User: Which surface of the target does this minibinder cover, and with what? The target is barstar, a ribonuclease inhibitor, here from Deinococcus humi: MTARDKHLRFDLDARVMTTEKEFHSEIAGKMSFPSSYGGGMNALFDVLTDLAWFDFDSLEVNIQNSIFLLVDEPPELRRTLQEVLNDVSQYWSQPLELGEAWDHPAIEFKVTYAAYQLDLL
The starting binder has 84 residues: PKYIFEFMSEEEAEEFKEFMEKRGMSEYAPILKKVQKILLEEEDPEEIRKKIAEVIGEEKAEKVDVNAPKRPDVLASVLYYLRQ

Structure prediction before any mutation:
Amino acid sequence: MTARDKHLRFDLDARVMTTEKEFHSEIAGKMSFPSSYGGGMNALFDVLTDLAWFDFDSLEVNIQNSIFLLVDEPPELRRTLQEVLNDVSQYWSQPLELGEAWDHPAIEFKVTYAAYQLDLL
Amino acid sequence: PKYIFEFMSEEEAEEFKEFMEKRGMSEYAPILKKVQKILLEEEDPEEIRKKIAEVIGEEKAEKVDVNAPKRPDVLASVLYYLRQ
Repeated sequence: MTARDKHLRFDLDARVMTTEKEFHSEIAGKMSFPSSYGGGMNALFDVLTDLAWFDFDSLEVNIQNSIFLLVDEPPELRRTLQEVLNDVSQYWSQPLELGEAWDHPAIEFKVTYAAYQLDLL
Repeated sequence: PKYIFEFMSEEEAEEFKEFMEKRGMSEYAPILKKVQKILLEEEDPEEIRKKIAEVIGEEKAEKVDVNAPKRPDVLASVLYYLRQ
């Protein structure tokens, strides 16, 4: 008789994610991606829409120091990443009811972009 | 997506400055502070672009995507073009 109220939160620091390669390495480590994960935006979508090694009712990815996220990459790549993460949130927001083991209810998958107020610099 | 602008503790501010210095970004800190103030005070993308242009010049401001859906994205874009 376990209440289904498990909420997972992952904090990712963009100071170590200024390139795409660093992003994939950091999120894979923090969220325990399978060792077969090679990186790339399609693989990211696939893994984040699976997450079978976790048990959760909702999930948040909080990107800290977000002004540095992919700051060493063209701005288009940062936008692409954010679109992929939005697509993941959209996927989880809709129940999957195919009668398969990987079915799921609607689940909140939230991405938060945090940054400091810079007045103390 | 949720935007969070958080206050820094003194320790967090030191770590932030150290990171920027290590990456050769310290010279951009005063500019980023001015741009963030604009972003906190203005809502209209066109006014934001005009005011950013007063800080970083027209050429760079034209490249900044002020229509980005998230306000930290504008700061990230400014930082990118300042470093070019």

Expert: It covers a strand of the target, Val111 to Tyr116, the loop after it, Gln117 to Leu121, and two nearby helical stretches around Ile67 and Arg78. The surface is mostly greasy, with charges at its rim: Asp72, Glu73, Arg78 and Arg79. The binder's first strand pairs with the target strand through backbone hydrogen bonds. Its first two helices lie over the loop, with Phe16 among target Ile67, Phe68 and Leu118, and its last helix covers the helical stretches. Structures and effects alike are computed, read from how a structure prediction model judges the interface, and none has been measured.

User: Take Glu12 in the binder's first helix. True or false: glutamine in place of Glu12 strengthens binding to the target.

Expert: False; binding is predicted to be essentially unchanged. Glu12 hydrogen-bonds to target Tyr116 and rests against it, and Gln12 does both as well. The negative charge probably adds little here, since both side chains are polar and similar in size. The parent sequence keeps Glu12.

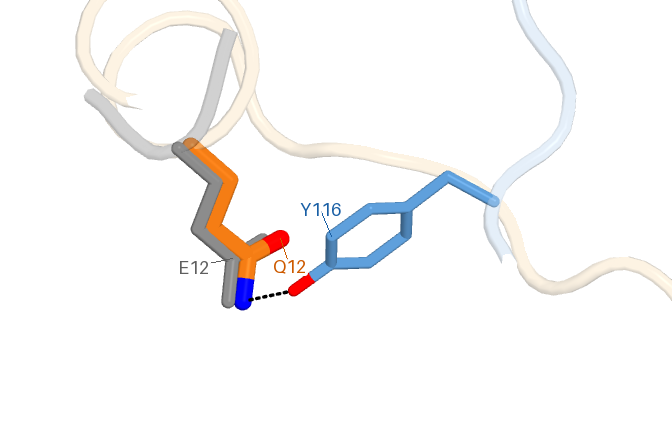
Glutamine in place of binder Glu12, beside target Tyr116, with the old side chain in gray, the new one in orange and the target in blue. These views use one predicted model apiece and draw its polar contacts as dashes; the discussion ignores those that don't recur across predictions.

User: Next, the first strand. State whether leucine in place of Phe5 is favourable or unfavourable for binding.

Expert: Favourable, by prediction. Phe5 touches only target Ala115, while Leu5 reaches Ala115, Tyr116 and Gln117. Elsewhere, the binder's Tyr80 gains a contact with target Asp72 and Lys70 loses one with Tyr113. A smaller greasy side chain seems to suit this stretch better than an aromatic ring. Leu5 enters the parent sequence.

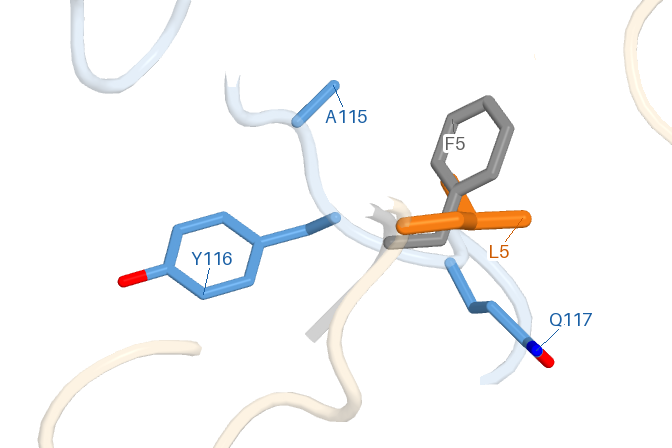
Leucine in place of binder Phe5, near target Ala115, Tyr116 and Gln117.

User: With Leu5 in the parent sequence, rate glutamate in place of Asp73, in the last helix, as positive, negative or null for affinity.

Expert: Null, most likely. Asp73 forms a salt bridge with target Arg78 and a hydrogen bond to Gln82. Glu73 keeps the hydrogen bond but only lies against Arg78, without the salt bridge. The shared negative charge may be why the longer side chain is tolerated. Asp73 stays.

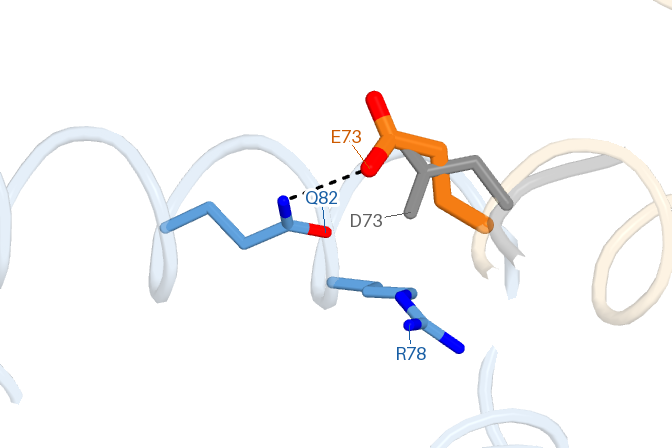
Glutamate in place of binder Asp73, near target Arg78 and Gln82.

User: Does the mutant with leucine in place of Met8 retain less affinity for the target than the parent sequence?

Expert: Yes, it is predicted to retain less. Met8 sits in the loop after the first strand and touches target Tyr116, Leu118, Leu120 and Leu121. Leu8 keeps only Tyr116 and Leu121, and the binder's Glu12 also loses its hydrogen bond to Tyr116. Both side chains are greasy, so the longer reach of methionine is the likelier difference. Met8 stays.

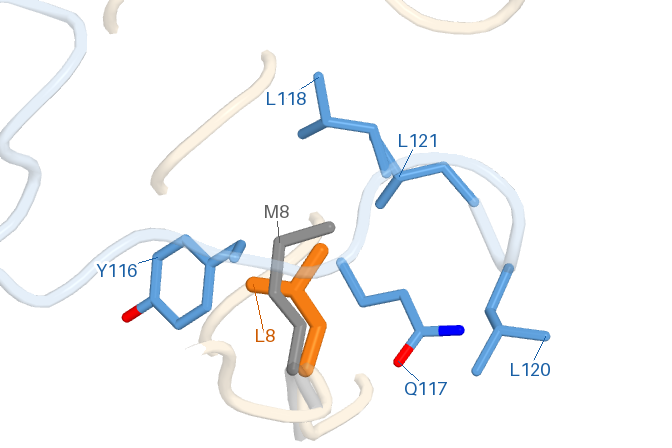
Leucine in place of binder Met8, near target Tyr116, Gln117, Leu118, Leu120 and Leu121.

User: Lys2 lies close to a lysine of the target, Lys110. Label the mutant with glutamate in place of Lys2 as gain, loss or neutral with respect to binding.

Expert: Neutral, as predicted. Like charges become a salt bridge between Glu2 and target Lys110, and the backbone hydrogen bonds with Val111 and Tyr113 remain, but the contact with Thr112 goes. The better charge match brings no predicted benefit, perhaps because the lost contact offsets it. Lys2 stays.

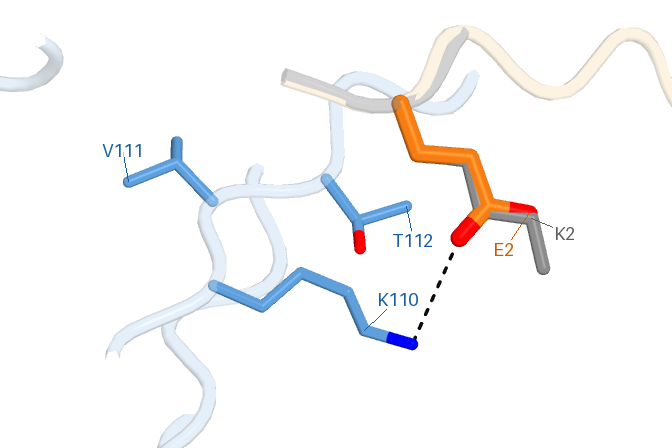
Glutamate in place of binder Lys2, near target Lys110, Val111 and Thr112.

User: Ala76 faces the target from the last helix. Is leucine in place of Ala76 harmful or helpful to the complex?

Expert: Harmful, and by a large margin in the prediction. Ala76 touches target Ile67 and Arg78, and Leu76 touches the same two. The damage shows elsewhere: the binder's Pro1 loses Tyr113, and Lys2 loses its contact with Thr112 and its backbone hydrogen bond with Val111. The added bulk probably doesn't fit between the helix and the target. Ala76 stays.

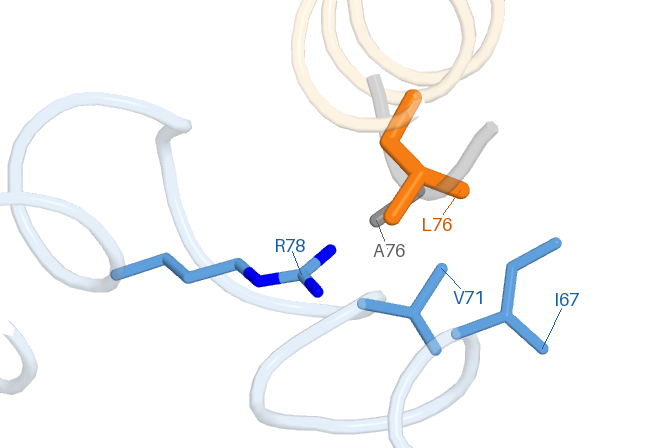
Leucine in place of binder Ala76, near target Ile67, Val71 and Arg78.

User: Back to position 12. True or false: arginine in place of Glu12 strengthens binding to the target.

Expert: False; predicted binding is essentially unchanged. Arg12 still rests against target Tyr116 but loses the hydrogen bond that Glu12 makes. Reversing the charge costs nothing visible, so neither the charge nor that bond seems to matter much to the prediction. Glu12 stays.

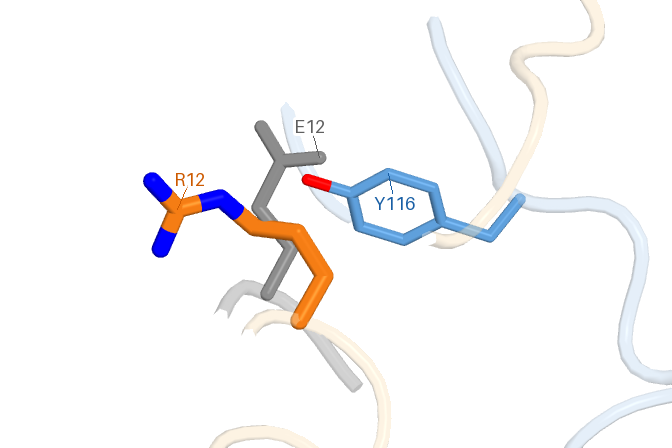
Arginine in place of binder Glu12, near target Tyr116.

User: Glu6 is in the strand that pairs with the target. State whether leucine in place of Glu6 is favourable or unfavourable for binding.

Expert: Neither; it looks neutral in the prediction. Both residues make backbone hydrogen bonds with target Ala115 and Gln117, and both side chains lie against Tyr116. The backbone pairing doesn't depend on the side chain's charge, which may explain the tolerance. Glu6 stays.

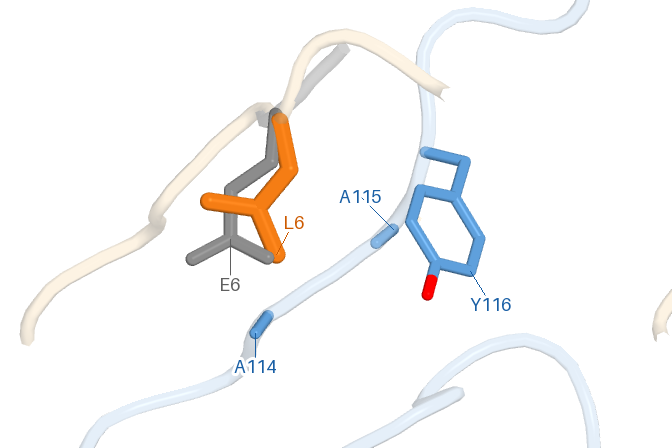
Leucine in place of binder Glu6, near target Ala114, Ala115 and Tyr116.

User: Rate glutamine in place of Pro72, at the start of the last helix, as positive, negative or null for affinity.

Expert: Null, most likely. Pro72 and Gln72 both touch target Ala115. Around them, the binder's Tyr3 gains a hydrogen bond to Gln82 and Leu79 gains a contact with Ile67, while Tyr80 loses Asp72. These shifts have no clear net effect. Pro72 stays.

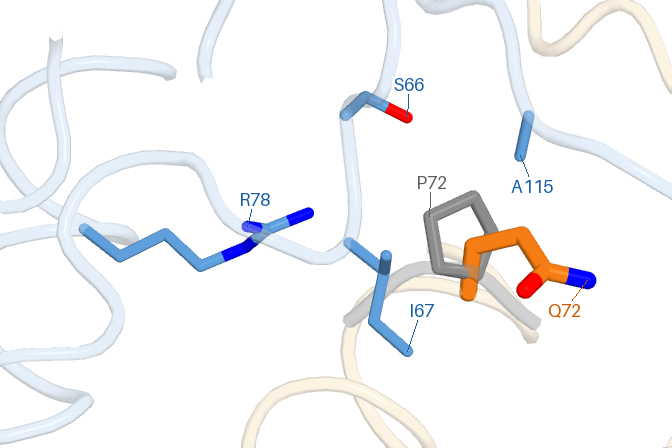
Glutamine in place of binder Pro72, near target Ser66, Ile67, Arg78 and Ala115.

User: Does the mutant with phenylalanine in place of Leu75 retain less affinity for the target than the parent sequence?

Expert: Yes, predicted binding is weaker. Leu75 and Phe75 both touch target Ile67, but with the ring in place the binder's Tyr80 loses Asp72 and Tyr81 loses Pro75. The larger aromatic side chain may crowd this part of the last helix. Leu75 stays.

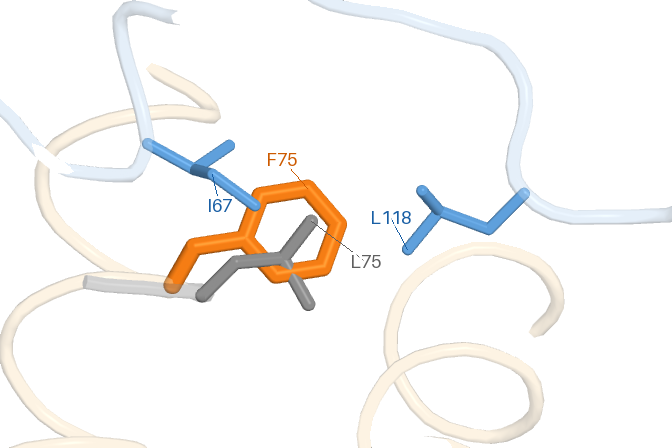
Phenylalanine in place of binder Leu75, near target Ile67 and Leu118.

User: Label the mutant with leucine in place of Ile4, in the first strand, as gain, loss or neutral.

Expert: Neutral, in the model's view. Ile4 touches target Thr112 and Ala114; Leu4 keeps only Ala114. The backbone hydrogen bonds with Tyr113 and Ala115 are intact, and the two side chains are equally greasy, which fits the small effect. Ile4 stays.

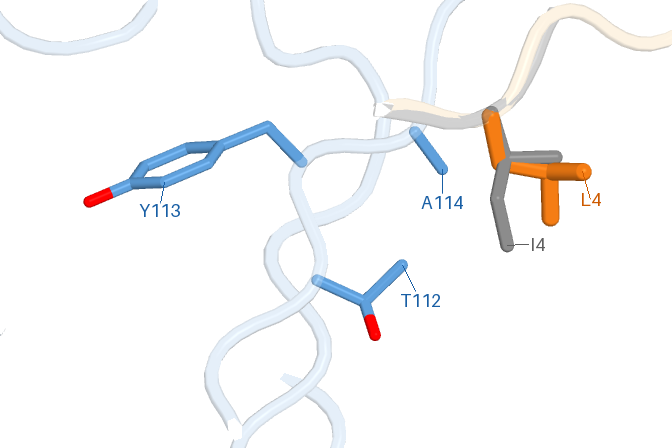
Leucine in place of binder Ile4, near target Thr112, Tyr113 and Ala114.

User: Is isoleucine in place of Phe19, in the first helix, harmful or helpful to the complex?

Expert: Harmful, according to the prediction. Phe19 touches target Arg15 and Phe68. Ile19 keeps Arg15 but loses Phe68, and the binder's Leu79 loses Phe68 too. The smaller side chain, without an aromatic ring, probably leaves Phe68 less well covered. Phe19 stays.

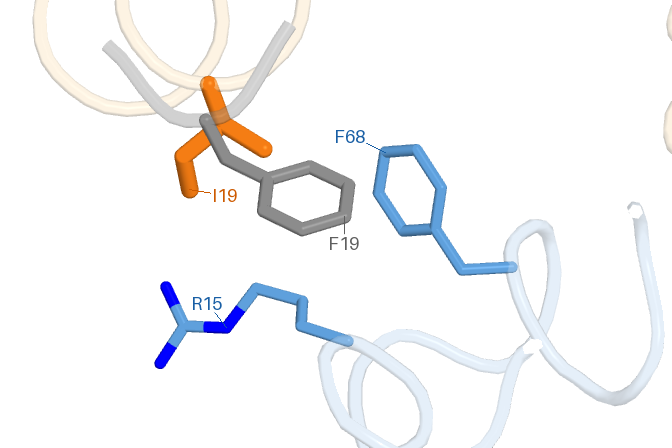
Isoleucine in place of binder Phe19, near target Arg15 and Phe68.

User: Position 5 again, now leucine in the parent sequence. True or false: alanine in place of Leu5 strengthens binding.

Expert: False; binding is predicted to get weaker. Leu5 touches target Ala115, Tyr116 and Gln117, and Ala5 only Gln117. The binder's Pro1 and Lys2 also lose contacts at the start of the strand, while Lys70 regains Tyr113. Alanine is probably too small to cover this spot. Leu5 stays.

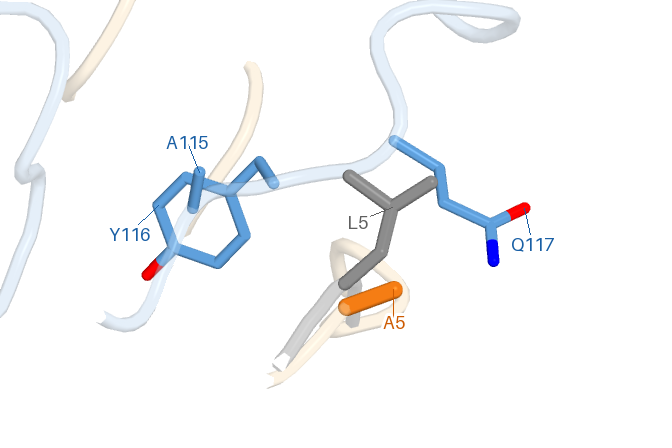
Alanine in place of binder Leu5, near target Ala115, Tyr116 and Gln117.

User: State whether arginine in place of Lys17, in the first helix, is favourable or unfavourable.

Expert: Neither; the prediction is neutral. Lys17 lies against target Leu121. Arg17 instead hydrogen-bonds to the backbone of Leu120, and the binder's Met20 takes up contact with Leu121. One contact seems to stand in for another, with the positive charge unchanged. Lys17 stays.

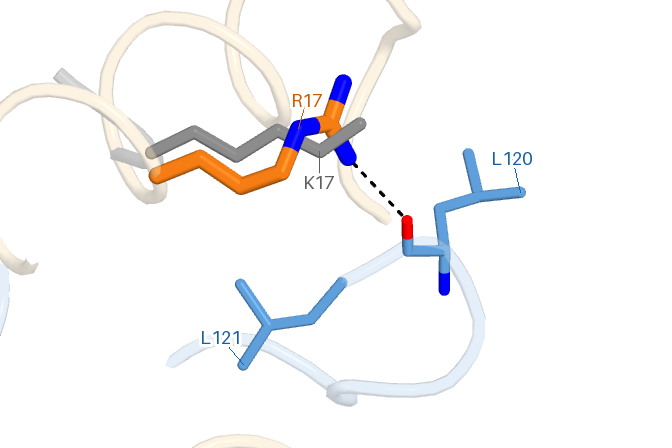
Arginine in place of binder Lys17, near target Leu120 and Leu121.

User: Rate phenylalanine in place of Tyr80, in the last helix, as positive, negative or null.

Expert: Null, most likely. Tyr80 and Phe80 both lie against target Asp72, Glu73, Pro74 and Pro75. Only the hydroxyl is gone, and Tyr80 shows no hydrogen bond to the target that could be lost. Tyr80 stays.

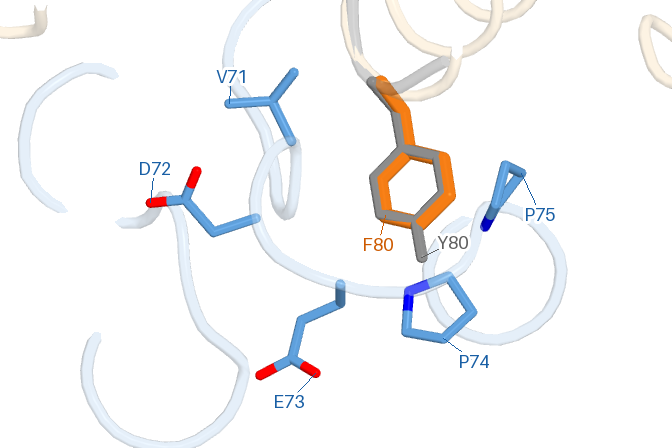
Phenylalanine in place of binder Tyr80, near target Val71, Asp72, Glu73, Pro74 and Pro75.

User: Gln36 is in the second helix. Does the mutant with phenylalanine in its place retain less affinity than the parent sequence?

Expert: No, it is predicted to hold more. Gln36 hydrogen-bonds to the backbone of target Tyr116 and Leu118 and touches Gln117 and Leu118. Phe36 gives up both bonds, keeps those contacts and adds Asp119. At the far side, the binder's Tyr3 gains hydrogen bonds to Arg78 and Gln82, while Lys2 loses Val111 and Thr112 and Leu5 loses Ala115. A large greasy ring may suit this loop better than a polar side chain, though the distant shifts may contribute. Phe36 enters the parent sequence.

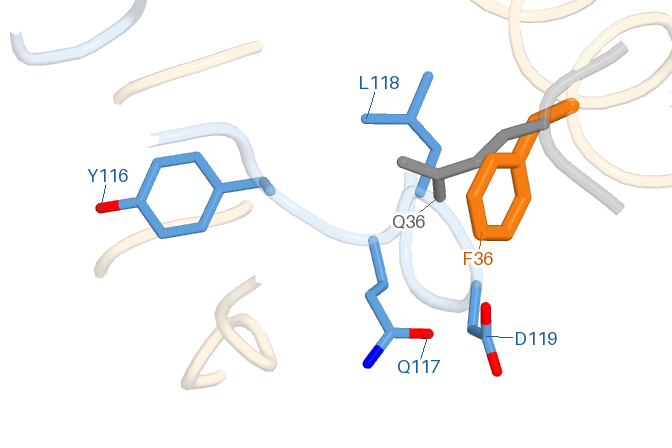
Phenylalanine in place of binder Gln36, near target Tyr116, Gln117, Leu118 and Asp119.

User: With Leu5 and Phe36 both in the parent sequence, label the mutant with isoleucine in place of Leu75 as gain, loss or neutral.

Expert: Neutral, by prediction. Ile75 keeps target Ile67 and adds Leu118, yet the extra contact brings no predicted gain. The two side chains are alike in size and greasiness, which fits. Leu75 stays.

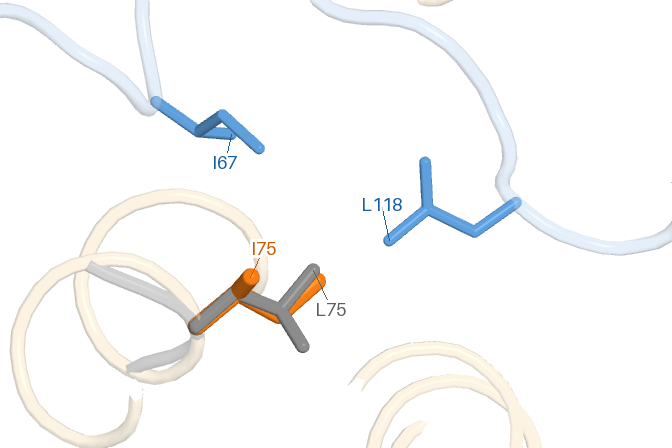
Isoleucine in place of binder Leu75, near target Ile67 and Leu118.

User: Which design comes out best overall, then?

Expert: The one with leucine at position 5 and phenylalanine at position 36, predicted to bind better than the starting design: PKYILEFMSEEEAEEFKEFMEKRGMSEYAPILKKVFKILLEEEDPEEIRKKIAEVIGEEKAEKVDVNAPKRPDVLASVLYYLRQ

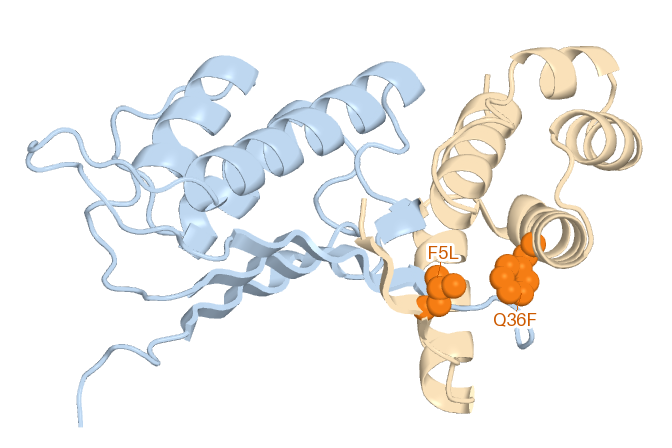
The whole final complex, with the target in pale blue, the binder in pale orange and the side chains that differ from the start, Leu5 and Phe36, as orange spheres.

User: So what does this target want from a binder?

Expert: The predictions favor a strand that pairs with target residues 113 to 117 through its backbone, and there the side chains at positions 2, 4 and 6 can vary. Position 5 wants a mid-sized greasy residue: leucine is predicted to beat both phenylalanine and alanine. How it helps is less certain, since Leu5 shows no close contact of its own in the final model.

Over the loop and Phe68, the predictions favor methionine at 8, phenylalanine at 19 and phenylalanine at 36. Position 12 accepts glutamate, glutamine or arginine, and position 17 either lysine or arginine.

In the last helix, keep position 76 small, because leucine there is predicted to do the most damage. Position 75 takes leucine or isoleucine but not phenylalanine. An acid suits 73, opposite Arg78, and an aromatic ring works at 80, with or without its hydroxyl. Phe16 and the salt bridges from Arg23 and Arg83 to target Asp72 look important in the model, but no mutation tests them.

What to avoid is extra bulk on the last helix, shorter side chains at 8 and 19, and the assumption that one more contact or a better charge match must help. Glutamate at 2 and isoleucine at 75 each gain a contact without any predicted improvement.